Side-chain changes in a nanobody modelled against thioredoxin

Target, a bacterial thioredoxin: MKMVKYVESIDEFKEYVGSGKVVMDFYAEWCGPCKMLTPVLEEVSKKLEGQVRIVKCDIDKFPEIASAFKVMSVPTLIYFQDGKAITAMSGYMPEPQLLNWISEAQKKAA

Starting binder, numbered sequentially rather than by an antibody scheme: QVQLVESGGGLVQAEGSLRLSCLVSGDVSGFFLMGWYRQAPGKQREFVARIEALGDTKYADSVRGRFTISKDNSKKTLYLQMGSLQPEDTAVYYCRLESFGDYWGQGTQVTVSS

All structures and effects described here were computed, and none was measured in a binding experiment.

Step 1. Changing binder Phe31 to Met, Leu33 to Glu and Ala53 to Ser weakened predicted binding relative to the starting design, which remained the reference. In CDR1, Phe31 had grazed target Lys70 and Leu33 had grazed target Lys84, while Ala53 in CDR2 had rested on target Phe69. The variant had no reliable pose, and no single change could be blamed.

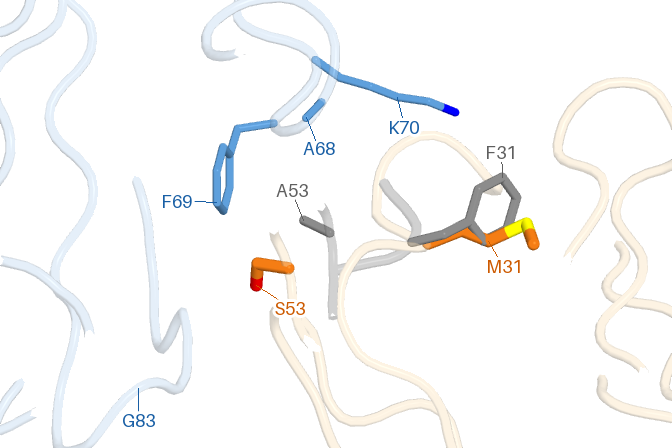
Ala53 to Ser and Phe31 to Met overlaid on the reference pose near target Phe69 and Lys70, with old side chains gray, new ones orange and target residues blue. Here and below, any dashes link polar atoms that lie close in one sampled model; the description keeps to bonds found in a majority of the models.

Step 2. Ser29 to Asn, Leu54 to Ala and Phe100 to Asn ranked far worse. Ser29 had only brushed target Lys70, but Leu54 had contacted target helix residues Phe13, Lys14 and Ala68, and Phe100 in CDR3 had covered target strand residues Ile78 and Ala85 through Ala88. Removing two large nonpolar side chains plausibly explained why no dependable pose emerged.

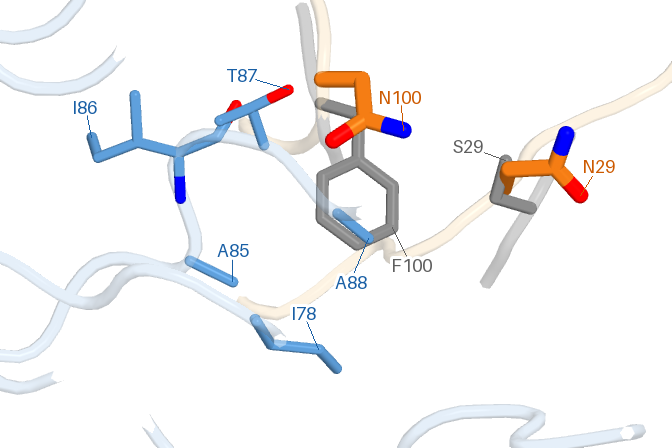
Phe100 to Asn and Ser29 to Asn overlaid on the reference pose, with target Ile78 and Ala85 through Ala88.

Step 3. Glu98 to Arg was strongly disfavored by the calculation. This CDR3 glutamate had formed a salt bridge with target Lys84, which also lay near binder Arg96. Another positive charge there probably turned attraction into repulsion, and the binder could not be placed with confidence.

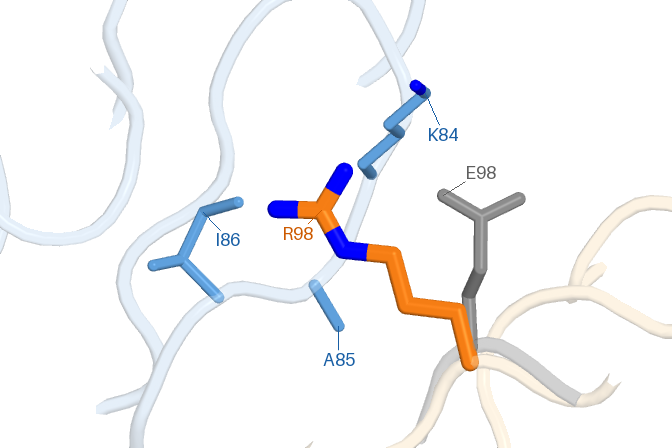
Glu98 to Arg overlaid on the reference pose beside target Lys84.

Step 4. With Ser29 to Thr, Leu54 to Phe and Asp56 to Ile, predicted binding was much weaker and the pose uncertain. Isoleucine could not keep the salt bridge between Asp56 in CDR2 and target Lys14, and a ring at 54 may have crowded the target helices. The effects were not separable.

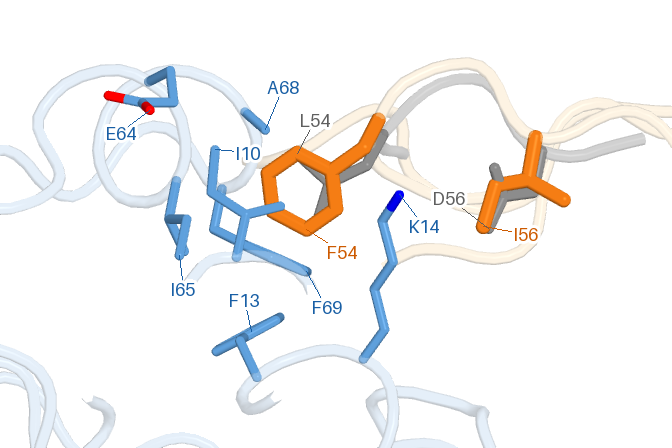
Leu54 to Phe and Asp56 to Ile near target Phe13, Lys14, Ile65 and Ala68.

Step 5. Ala53 to Gly ranked far worse. It removed the methyl group that had met target Phe69, and left no reliable pose. Both the lost packing and glycine's greater backbone freedom may have contributed.

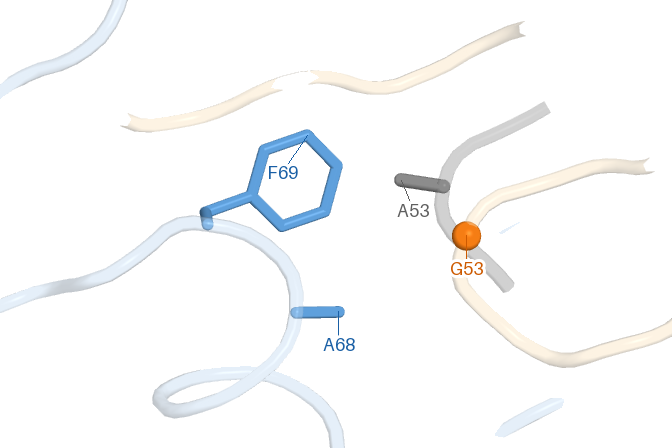
Ala53 to Gly beside target Ala68 and Phe69.

Step 6. The calculation strongly disfavored Phe32 to Ser with Leu54 to Met, giving no settled pose. The Phe32 ring in CDR1 had lain against target Phe69 and Ala85, a nonpolar surface that a small, polar serine would cover poorly. The more flexible methionine might also have played a part.

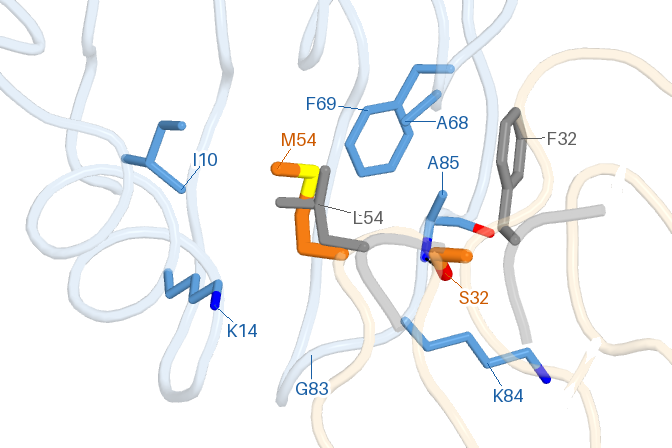
Leu54 to Met and Phe32 to Ser near target Lys14, Ala68, Phe69 and Ala85.

Step 7. Phe31 to Leu made predicted binding much stronger, and this variant became the reference. Phe31 had made only glancing contact with target Lys70, and Leu31 made no persistent contact, so its contacts did not explain the gain. The smaller side chain may have let CDR1 settle more favorably.

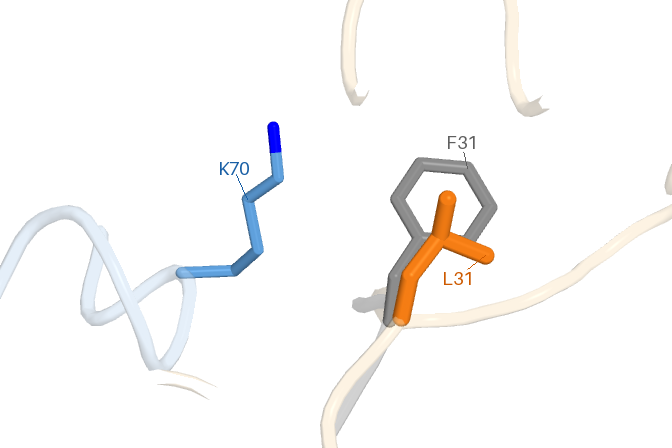
Phe31 to Leu near target Lys70.

Step 8. Ser29 to Pro, Asp56 to Gln and Phe100 to Tyr together ranked far worse, without a trustworthy pose. In the reference, Phe100 both packed on the target strands and made a backbone-to-backbone hydrogen bond with target Ala85. An added hydroxyl might have disturbed that fit, although the proline and the lost charge opposite target Lys14 were also candidates.

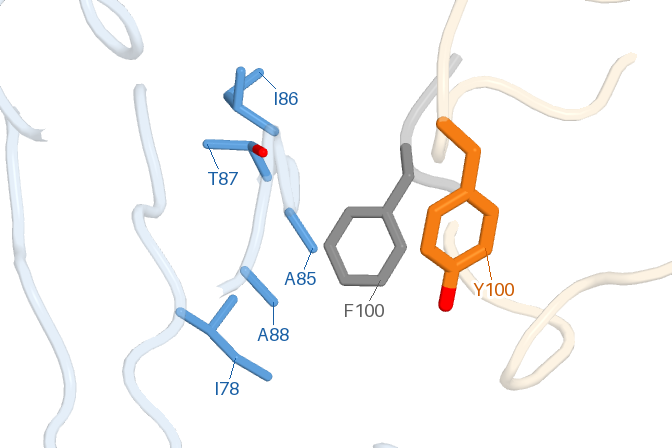
Phe100 to Tyr overlaid on the reference pose, with target Ile78 and Ala85 through Ala88.

Step 9. Leu33 to Arg with Asp56 to Gln was favored by the calculation, and both were carried into the new reference. Where Leu33 had scarcely reached target Lys84, the longer arginine packed against target Gly83 and Lys84. Gln56 lay against target Lys14 without the former salt bridge, which was evidently dispensable here. Neither change was made alone, so the credit could not be divided.

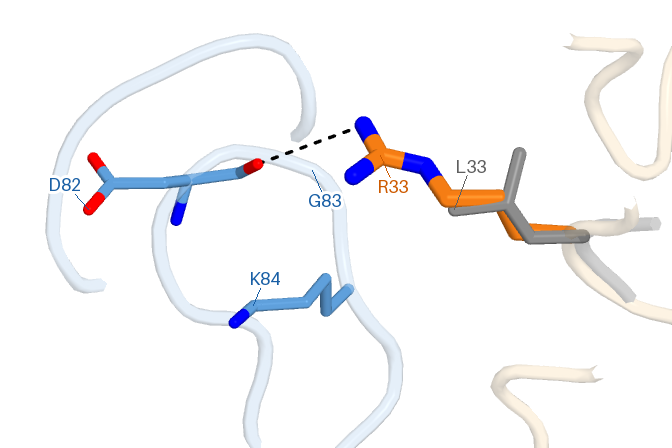
Leu33 to Arg beside target Asp82, Gly83 and Lys84.

Step 10. Predicted binding was weaker after Phe32 was changed to Leu. Leucine kept the contact with target Phe69 but lost target Ala85, and binder Leu54 lost its contact with target Ala68. The full ring appeared necessary to span the gap between target helix and strand.

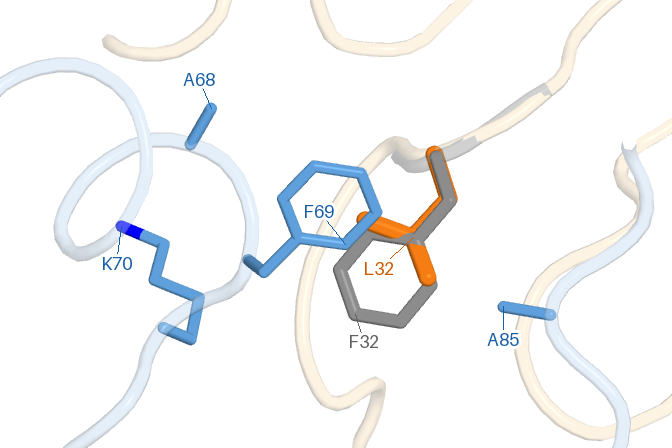
Phe32 to Leu between target Phe69 and Ala85.

Step 11. Leu54 to Phe, this time alone, ranked far worse and yielded no reliable pose. Leucine had nestled among target Phe13, Lys14, Ile65 and Ala68. Since both side chains are nonpolar, the likely problem was the size and flat shape of the ring.

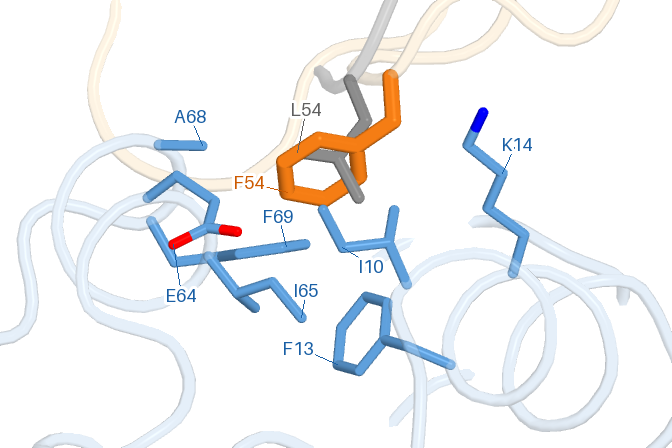
Leu54 to Phe among target Phe13, Lys14, Ile65 and Ala68.

Step 12. Ala53 to Arg was heavily disfavored by the calculation, and the pose became uncertain. A long, charged side chain probably could not fit where a methyl had met target Phe69. Taken with the glycine result, this suggested a narrow size preference.

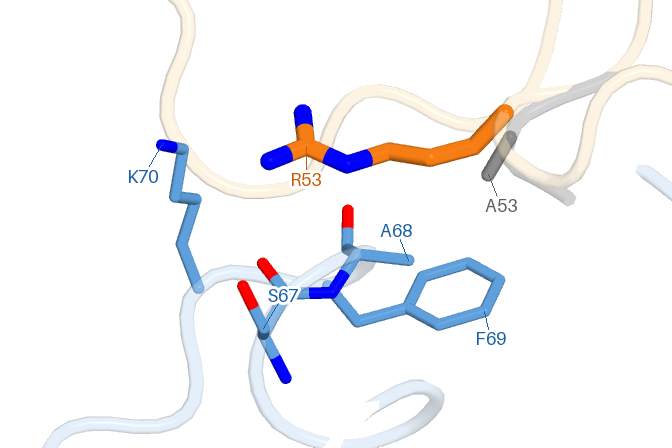
Ala53 to Arg overlaid on the reference pose near target Ala68, Phe69 and Lys70.

Step 13. Arg33 to Gln gave much weaker predicted binding and no dependable pose. Glutamine is shorter and neutral, and may have lost the packing on target Gly83 and Lys84 or an attraction to nearby target Asp82. Leucine had supported a pose earlier, however, so reach and charge were not a complete explanation.

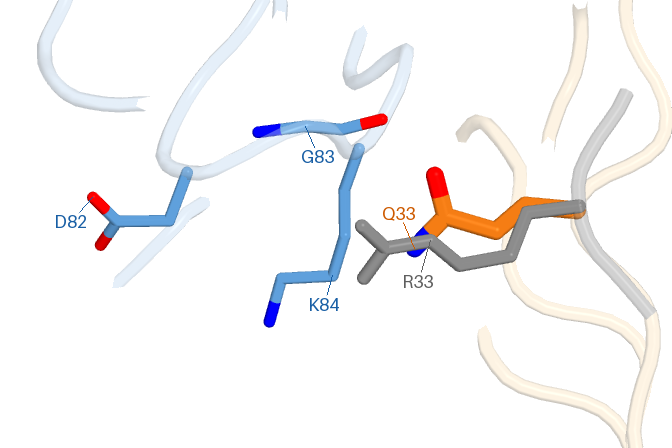
Arg33 to Gln overlaid on the reference pose beside target Asp82, Gly83 and Lys84.

Step 14. Phe32 to Tyr ranked far worse. The only addition was a hydroxyl, yet the binder could no longer be placed reliably. The nonpolar site at target Phe69 and Ala85 may have offered that group neither room nor a hydrogen-bond partner.

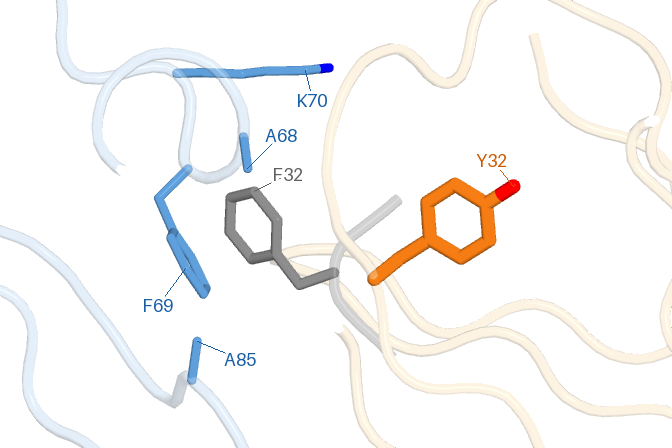
Phe32 to Tyr near target Phe69 and Ala85.

Step 15. Combining Phe32 to His with Phe100 to Arg greatly weakened predicted binding and left the pose unresolved. A polar ring replaced the one against target Phe69 and Ala85, and a charged chain replaced the one on the target strands. Either could have disrupted nonpolar packing.

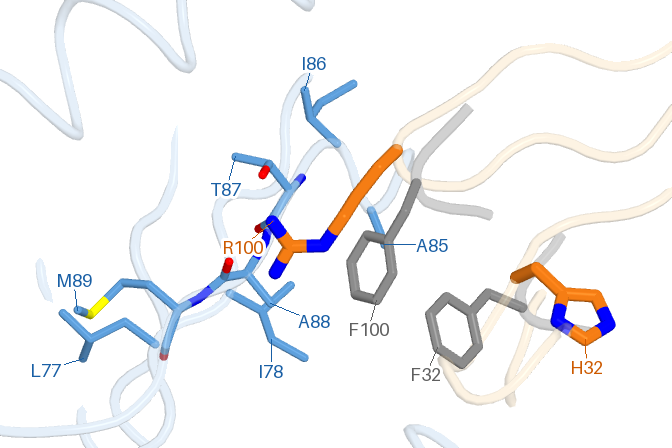
Phe100 to Arg and Phe32 to His overlaid on the reference pose, with target Ile78 and Ala85 through Ala88.

Step 16. Leu31 to Phe with Arg33 to Gln was strongly disfavored by the calculation, again without a credible pose. Leu31 had no lasting target contact to lose, whereas Arg33 had lain on target Gly83 and Lys84. Restoring the original phenylalanine did not rescue the glutamine of step 13.

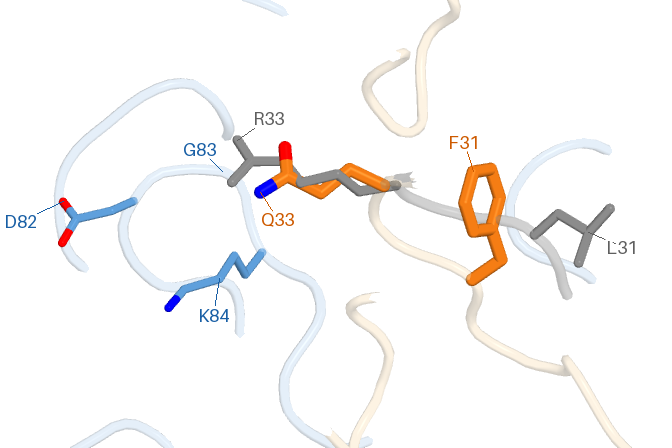
Arg33 to Gln and Leu31 to Phe overlaid on the reference pose, with target Asp82, Gly83 and Lys84.

Step 17. Leu54 to Tyr ranked far worse, and no pose could be trusted. As with phenylalanine, the ring was probably too bulky for the space bounded by target Phe13, Lys14, Ile65 and Ala68.

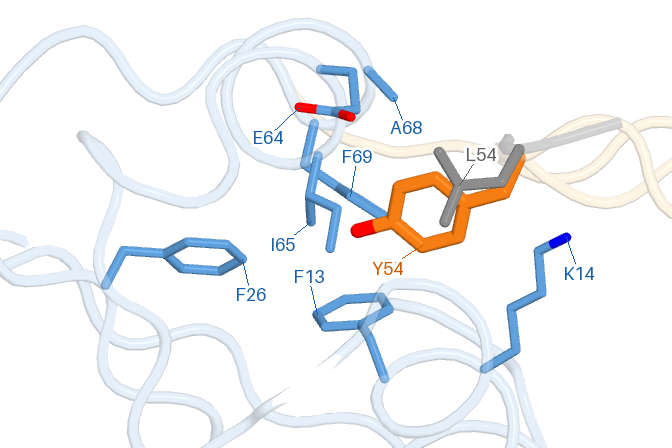
Leu54 to Tyr overlaid on the reference pose among target Phe13, Lys14, Ile65 and Ala68.

Step 18. Val28 to Glu, Ser29 to Pro and Gln56 to Asn strengthened predicted binding, and all three entered the reference. Their contacts did not show why: position 28 still had no stable target contact, Pro29 still only grazed target Lys70, and Asn56 still met target Lys14. Proline may have stiffened CDR1. With Pro29 and Gln56 each now seen in an improved design, Tyr100 became the likeliest cause of the loss in step 8.

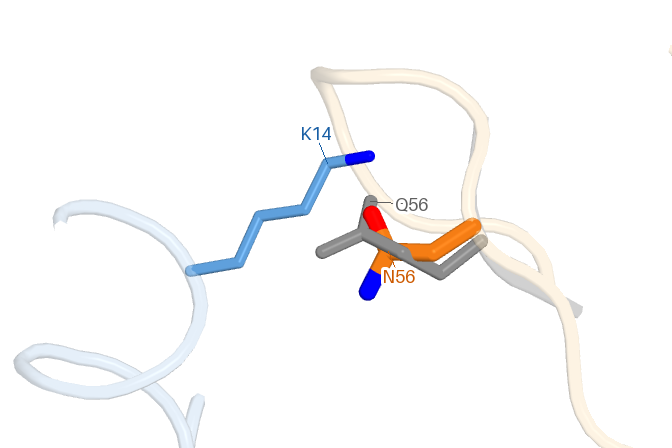
Gln56 to Asn beside target Lys14.

Step 19. Arg33 to His with Glu98 to Trp ranked far worse and produced no reliable pose. In the reference, Arg33 hydrogen-bonded to the backbone of target Asp82 and packed on target Gly83, while Glu98 lay against target Lys84. Histidine may have been too short for that bond, and tryptophan too bulky for its site.

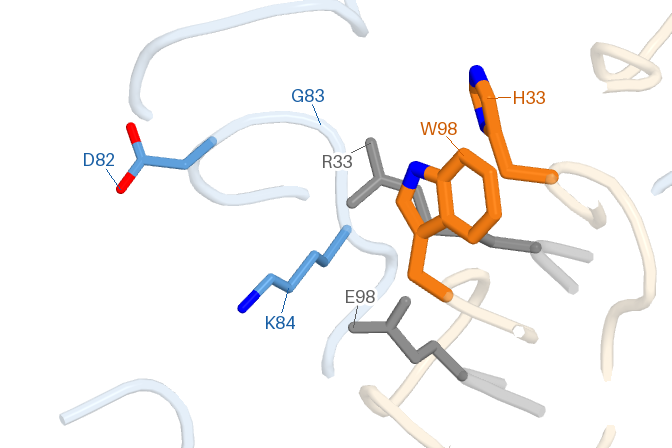
Arg33 to His and Glu98 to Trp overlaid on the reference pose beside target Asp82, Gly83 and Lys84.

The design from step 18 was the best overall. It had a confidently modelled interface and ranked far better than the start, carrying Glu28, Pro29, Leu31, Arg33 and Asn56.

Final binder: QVQLVESGGGLVQAEGSLRLSCLVSGDEPGLFRMGWYRQAPGKQREFVARIEALGNTKYADSVRGRFTISKDNSKKTLYLQMGSLQPEDTAVYYCRLESFGDYWGQGTQVTVSS

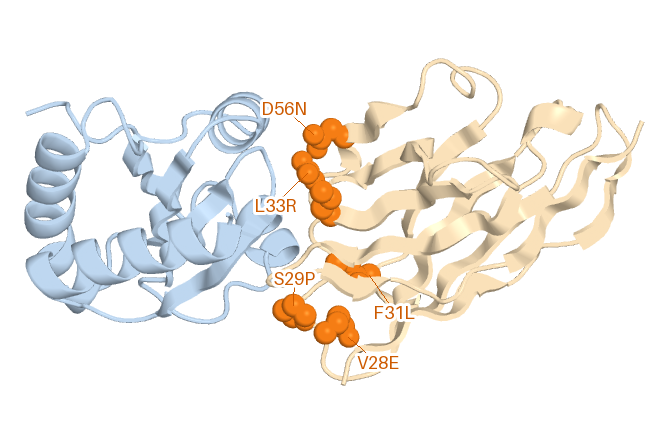
The final complex, with the target pale blue, the binder pale orange and side chains that differ from the start as orange spheres.

For this target, the predictions favored a closely fitted nonpolar core: binder Phe32 across target Phe69 and Ala85, Ala53 on target Phe69, Leu54 among the target helices, and Phe100 on the target strands with its backbone bonded to target Ala85. They disfavored leucine or tyrosine at 32, glycine or arginine at 53, and aromatic rings at 54. Every replacement of Phe100 also ranked far worse, though always alongside other changes.

Around that core, the predictions favored binder Arg33 reaching the target loop at Asp82 and Gly83, Glu98 beside target Lys84, and a neutral amide at 56 against target Lys14, the last seen only in combinations. Glutamine at 33 and arginine at 98 were changes to avoid. Leucine was strongly favored over phenylalanine at 31 despite making no lasting contact, so loop positions at the edge of the interface also mattered to predicted binding.